The target is hydroxymethylglutaryl-CoA reductase from an Anaerolineae bacterium, and the sequence used here may be just one domain of it.

Target: MSSTPVSILSKFYEQDSLHNTDDGFELVFRNRLAPTTLIGVGPLTIDGEQYSGEQVVIQLERPREGHSRPPTPIVRTAEQISDEKRVSFGVNVIARVAVSGPQLSPGPYRVALALRTKEVGDITVTADDEIVAEP

The binder is a nanobody (VHH) of 120 residues, starting as: QVQLVESGGGLVQPGGSLRLSCAASGFTLSRALSSWVRQAPGEGFEWVSSITPDGDISDGDSAKGRFTTSRDDAKNTLYLQMSNLQPEDTGVYYCATIFHDDSGNAYLSWGQGTQVTVSS

The predicted pose of the binder on its target:
Amino acid sequence: MSSTPVSILSKFYEQDSLHNTDDGFELVFRNRLAPTTLIGVGPLTIDGEQYSGEQVVIQLERPREGHSRPPTPIVRTAEQISDEKRVSFGVNVIARVAVSGPQLSPGPYRVALALRTKEVGDITVTADDEIVAEP
Amino acid sequence: QVQLVESGGGLVQPGGSLRLSCAASGFTLSRALSSWVRQAPGEGFEWVSSITPDGDISDGDSAKGRFTTSRDDAKNTLYLQMSNLQPEDTGVYYCATIFHDDSGNAYLSWGQGTQVTVSS
């Protein structure tokens, strides 16, 4: 295949969003293409290490528009998203993906998030990002 | 092998109509998730509409009541019929598709776009 699908899929990742949290780390994706229905999420892969199931929490939220209060985010673990428990992932919805586990060392990382969609099947969003060292 | 070629853009007066085409080769559009997306100068991308493999159409706010998305499976071509065009519709219009190859790998292909300019 001579198409360039990888570069377009990386635009679904919010660059510079990878950072450590008290409980692990998180990163952010945004749907920029089409309304989809998630029937599975994961694994999330960070430089070859895979994370899935209950350790991965997905928060779906819309950005604030003007002065309106945004809707309450939908929060699910990757384990809670299945063909039996589908989740809508609309255009411009932000997916904040939080992982419970060890924090990441400072440095560059290749990230990949697998998504199972009803409309088009399985896709993977890939990007490069980094954890910035604290002074 | 895989190509998406948009056409049909141009300069039109307010209230005018245009029909955009997106000819696909190297894969079958009826098995793909396809979208029309546009970008005005200095702006981010705005989703216009999409059509699923099953033929279900979803329209963004900019498209409702004015734009019609369709797919001709025999010609392997996606269309956007635009009517009552306004200056705010000026921008580059892209078709983008997500499809799977014979091995099951998913790809997203994005054409080079076609310019639509609405000016009096």

The site on the target is mostly loops and strands, drawn from the N-terminal segment, the stretch around Leu33, Ala34 and Pro35, Val91, and the region around Val120. Each chain is numbered sequentially, without an antibody scheme, and each has its own Leu33. Every structure and binding effect described here is computed, and none is measured.

Q: In the first step, is the L33W variant predicted to bind more tightly than the starting design?

A: No, much less tightly. Binder Leu33, in CDR1, rests against target Ala34 and Val120. Tryptophan keeps both and also reaches target Pro35 and Thr36. Touching more of the target does not ensure a better fit, and the indole may be too bulky here. The starting design remains the running best.

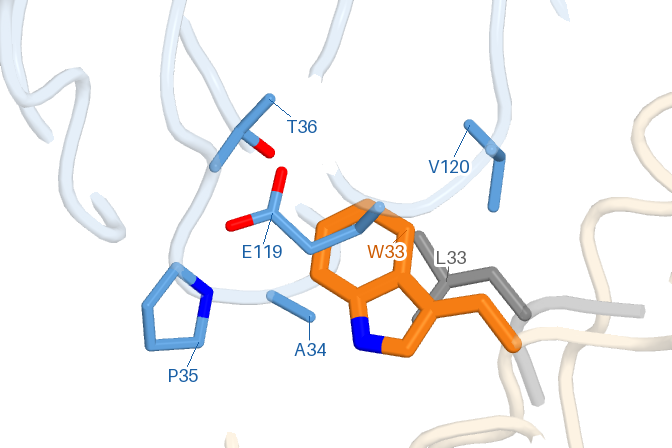
L33W with target Ala34, Pro35, Thr36 and Val120, showing the old side chain in gray, the new in orange and the target in blue. Only one of the repeated predictions is pictured each time, with dashes for its possible hydrogen bonds; the text counts only contacts that most of the models share.

Q: Is the H100L variant a stronger predicted binder than the running best?

A: No, weaker. His100 in CDR3 hydrogen-bonds to the backbone of target Val120 and Asp122 and lies against Val120 and Gly121. Leucine keeps only the Val120 packing. Its side chain cannot form hydrogen bonds, which probably explains the loss.

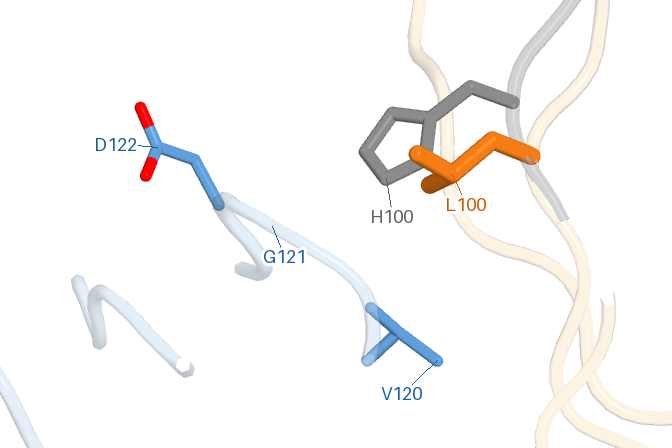
H100L beside target Val120, Gly121 and Asp122.

Q: Could you say whether L33F+Y107L is favourable for modelled binding?

A: It is highly unfavourable. Phenylalanine in CDR1 adds target Leu33 to the Ala34 and Val120 contacts, while leucine in CDR3 loses the tyrosine's contact with target Pro5. The nanobody shifts, and CDR2 loses its packing against target Glu119 and Pro35. The larger ring at position 33 may be what displaces it, but this step does not separate the mutations.

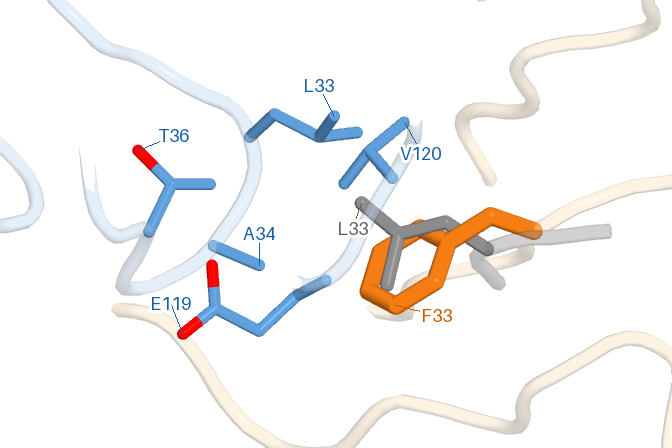
L33F near target Leu33, Ala34 and Val120.

Q: Is S35R+I98F expected to tighten binding over the running best?

A: No, it loosens it greatly. Ser35 in CDR1 hydrogen-bonds to the backbone of target Leu33, and Ile98 in CDR3 sits against target Leu33 and Val120. The variant cannot be placed reliably on the target. Both replacements are larger, so crowding of this hydrophobic patch is a plausible cause.

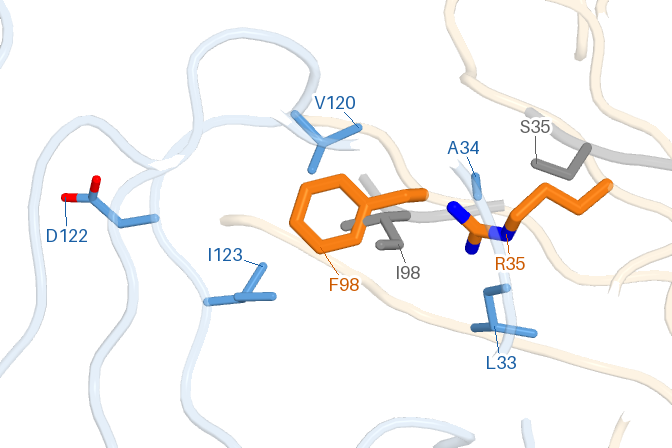
S35R+I98F with target Leu33, Ala34 and Val120.

Q: Does S58L+S109K make a stronger binder in the predictions?

A: No, a far weaker one. Ser58 in CDR2 contacts target Pro35, and Ser109 in CDR3 only grazes target Ser3. The variant has no dependable modelled arrangement, so contacts cannot show whether the added bulk or the positive charge is at fault.

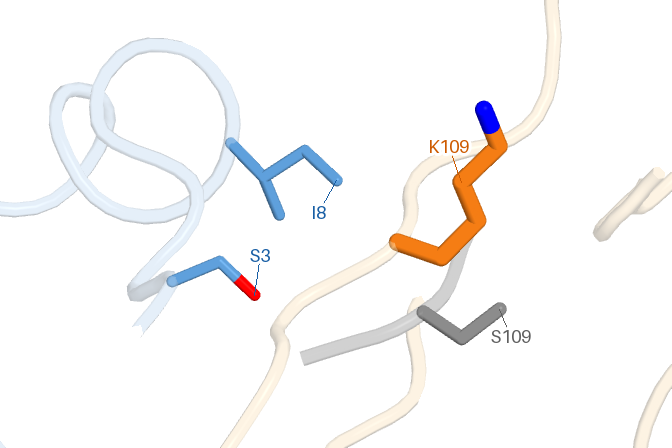
S109K near target Ser3 and Ile8.

Q: Is S35G+P53M a favourable change for predicted binding?

A: No, strongly unfavourable. Glycine removes the CDR1 hydroxyl that bonds to target Leu33, and methionine replaces a rigid CDR2 proline lying against target Glu119. No convincing complex emerges, perhaps because both mutations make the backbone more flexible.

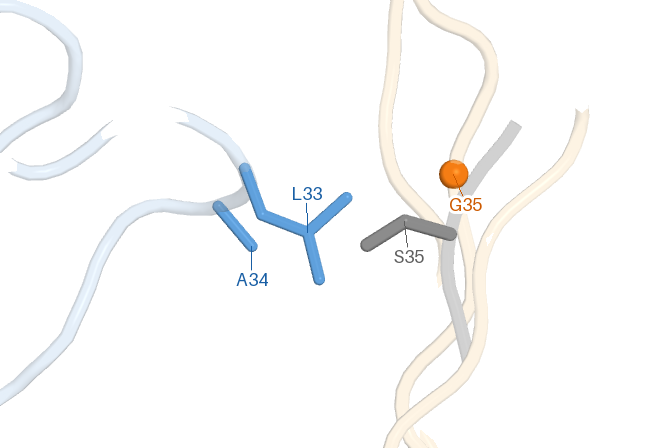
S35G beside target Leu33 and Ala34.

Q: Does the S50Y+Y107D variant bind more tightly in the model than the running best?

A: No, far less tightly. Ser50 in CDR2 brushes target Ala34 and Pro35, and Tyr107 in CDR3 leans on target Pro5. The variant's placement is uncertain. Tyrosine may not fit the serine's space, and aspartate may be a poor partner for a nonpolar proline ring.

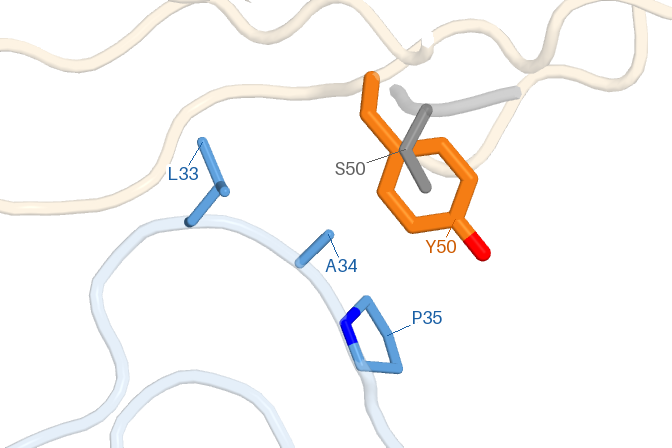
S50Y with target Leu33, Ala34 and Pro35.

Q: Is L33F+L108F computed to be a stronger binder than the running best?

A: No, weaker. Leu108 in CDR3 contacts target Ile8, Leu9 and Leu33, and phenylalanine there trades Leu9 for Phe12. Binder Phe33 adds target Glu119. The nanobody moves, gaining framework contacts but losing the packing of its Ser35, Thr52 and Ser58. The rings seem to reposition it instead of filling spare room.

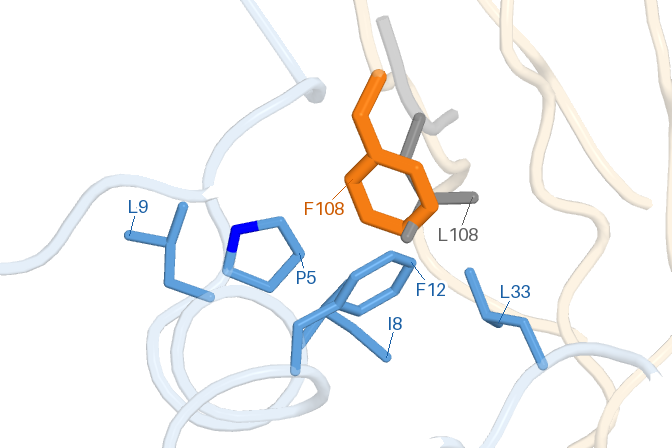
L108F among target Ile8, Leu9, Phe12 and Leu33.

Q: Could you say whether S35N+Y107L is favourable for predicted binding?

A: Yes, favourable, and it becomes the running best. Asn35 in CDR1 gives up the serine's hydrogen bond and only skims target Leu33 and Ala34. Leu107 in CDR3 meets target Val6 in place of Pro5, a reasonable pairing of aliphatic side chains. Binder Leu33 trades target Ala34 for Glu119, framework Trp47 picks up Ala34, and binder His100 loses its bond to target Val120. These mixed changes do not show which mutation earns the gain.

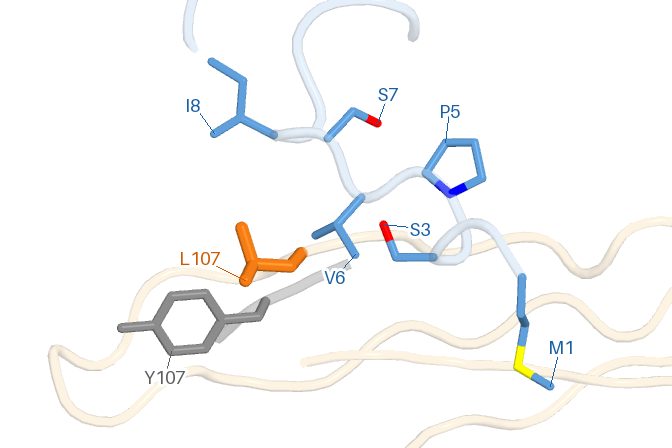
Y107L near target Pro5, Val6, Ser7 and Ile8.

Q: Is adding L107T+L108N predicted to make binding tighter?

A: No, much looser. In CDR3, Thr107 loses target Val6, while Asn108 replaces a now lightly engaged leucine and hydrogen-bonds to target Ser7 and the Ile8 backbone. The nanobody shifts, its Ile98 leaving target Leu33 and its His100 no longer packing against Val120. The new polar bonds apparently fail to repay the lost hydrophobic contact.

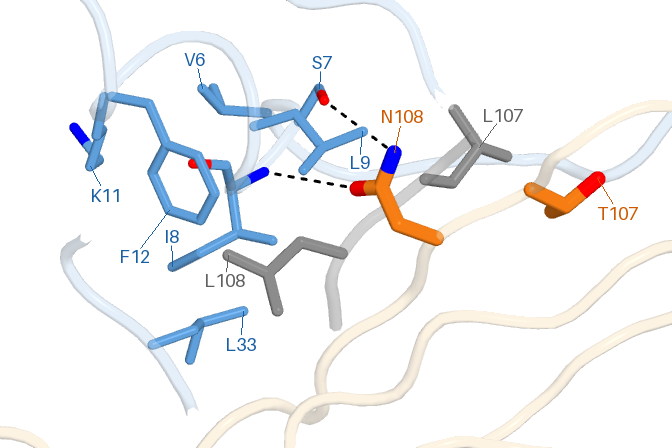
L107T+L108N with target Val6, Ser7, Ile8 and Leu9.

Q: Is the S109T variant a stronger modelled binder than the running best?

A: No, far weaker. Ser109 in CDR3 lightly touches target Thr4 and Pro5, whereas threonine makes no lasting contact. The nanobody settles differently, although its His100 regains the bond to target Val120. Threonine's branched side chain may fit poorly beside the target's N-terminal segment.

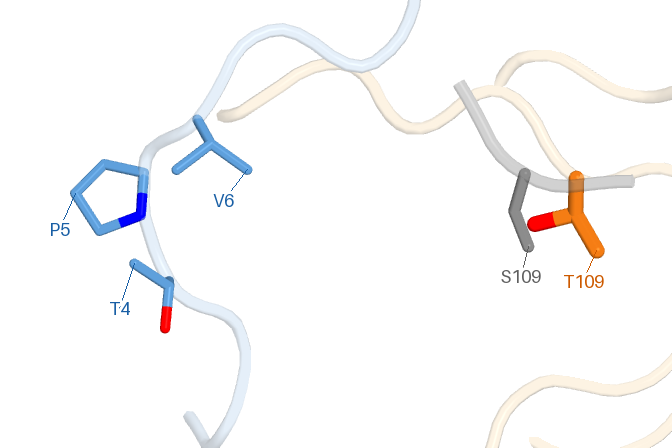
S109T beside target Thr4, Pro5 and Val6.

Q: Is S109A a favourable change for computed binding?

A: Yes, favourable, and it is carried forward. Alanine itself only grazes target Thr4, Pro5 and Val6, but new packing appears elsewhere: binder Leu4 against target Thr4, binder Phe99 against Val6, and binder Asn35 against Leu33. A small nonpolar residue at this CDR3 position probably lets the N-terminal segment lie closer.

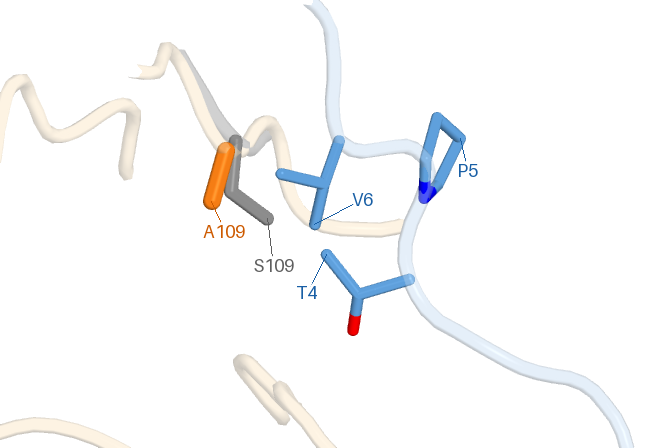
S109A beside target Thr4, Pro5 and Val6.

Q: Is the N35F+S50A variant expected to bind more tightly than the running best?

A: No, much less tightly. Phe35 in CDR1 contacts target Ala34 as well as Leu33, and Ala50 in CDR2 loses the serine's faint touch on Ala34. The complex rearranges, with framework Val2 and Leu4 leaving target Val6 and Thr4 as contacts gather on Pro5. Bulk at position 35 is a possible cause, though it is not tested alone.

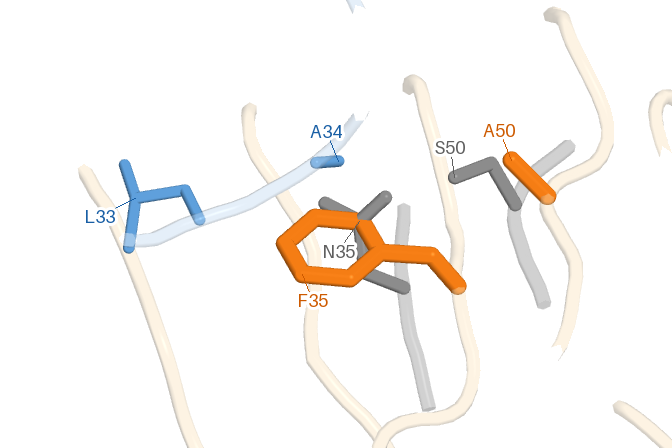
N35F+S50A with target Leu33 and Ala34.

Q: Does I98T+A109D give a stronger predicted binder?

A: No, a much weaker one. In CDR3, threonine shrinks the nonpolar surface facing target Leu33 and Val120, and aspartate puts a charge next to target Thr4, Pro5 and Val6. Either could be harmful, and the model offers no trustworthy complex to tell them apart.

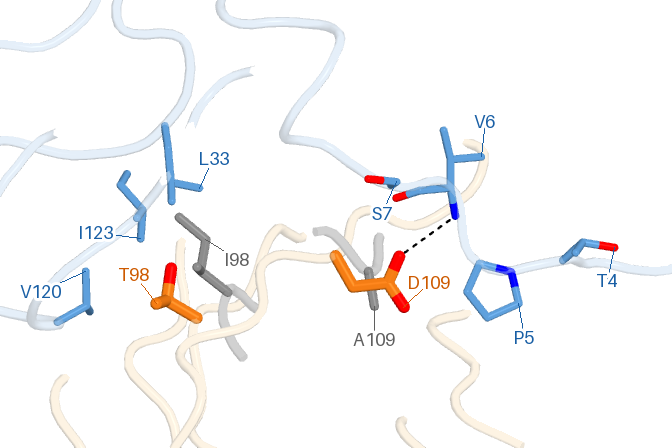
I98T+A109D near target Thr4, Pro5, Val6, Leu33 and Val120.

Q: Could you say whether T52D+P53H is favourable for modelled binding?

A: Yes, favourable, and both mutations join the running best. Previously these CDR2 positions reach only target Glu119. Asp52 keeps that contact and forms a salt bridge with target Lys118. His53 hydrogen-bonds to the Lys118 backbone, pairs its own backbone with that of Glu119, and lies against Glu119 and Val120. Binder Asp54 and Asp56 also gain salt bridges to Lys118, so an acidic loop now complements the positive charge.

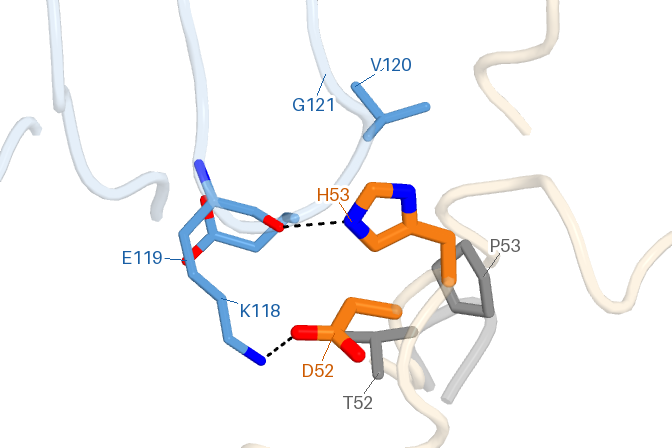
T52D+P53H with target Lys118, Glu119 and Val120.

Q: Is the D52I variant predicted to bind more tightly than the running best?

A: No, less tightly. Isoleucine still touches target Glu119 but cannot form the salt bridge to Lys118. Its CDR2 neighbour His53 also loses its hydrogen bonds and its Glu119 packing. This step isolates Asp52 and suggests that it both supplies charge and helps position the loop.

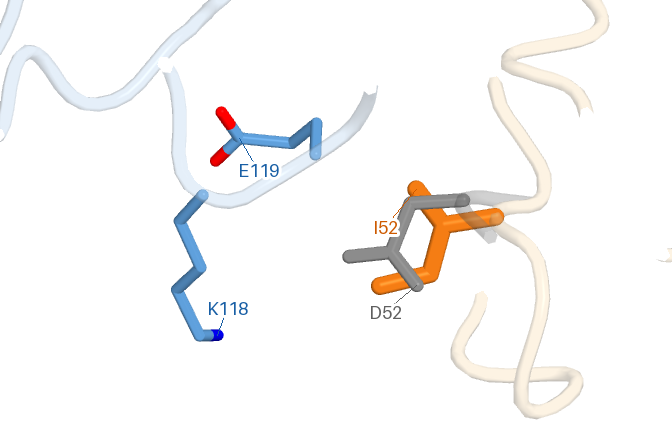
D52I beside target Lys118 and Glu119.

Q: Is N35D+L108F computed to be a stronger binder than the running best?

A: No, far weaker. Asn35 in CDR1 lies just within reach of target Leu33 and Ala34, and Leu108 in CDR3 shares a backbone hydrogen bond with target Ser7. The variant finds no reliable position. A charge beside that nonpolar patch, or a ring disturbing the backbone pairing, could be responsible.

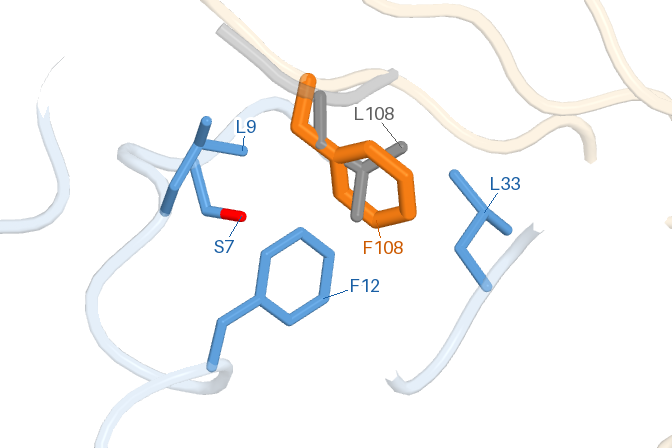
L108F laid onto the earlier design's pose, with target Ser7, Leu9, Phe12 and Leu33.

The best design overall carries S35N+T52D+P53H+Y107L+S109A. It is predicted to bind far better than the starting design, and its interface is modelled with confidence.

Final design: QVQLVESGGGLVQPGGSLRLSCAASGFTLSRALSNWVRQAPGEGFEWVSSIDHDGDISDGDSAKGRFTTSRDDAKNTLYLQMSNLQPEDTGVYYCATIFHDDSGNALLAWGQGTQVTVSS

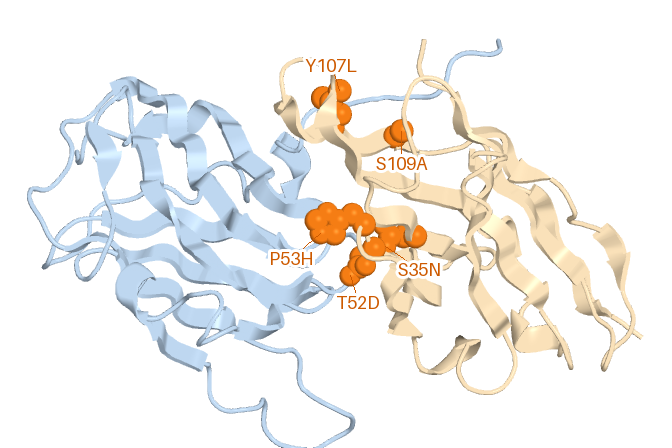
The whole final complex, with the target pale blue, the binder pale orange and side chains that differ from the start as orange spheres.

Against this target, the predictions favour an acidic CDR2 facing target Lys118, with Asp52 supported by Asp54 and Asp56, and His53 bonding to the target backbone. They favour hydrophobic binder residues in the centre, where Leu33, Ile98, Trp47 and Trp110 together cover target Leu33, Ala34, Pro35 and Val120. Binder position 100 does better with histidine, which bonds to the backbone of target Asp122, than with leucine.

Along the target's N-terminal segment, the favoured binder has a small Ala109, nonpolar Phe99 and Leu107 against target Val6, and backbone hydrogen bonds from Leu4, Leu108 and Trp110.

The predictions disfavour aromatic bulk at binder position 33, isoleucine at 52 and threonine at 109. Charged or bulky residues at 35, charges at 109 and replacements for Leu108 also look best avoided, although that evidence comes only from paired mutations.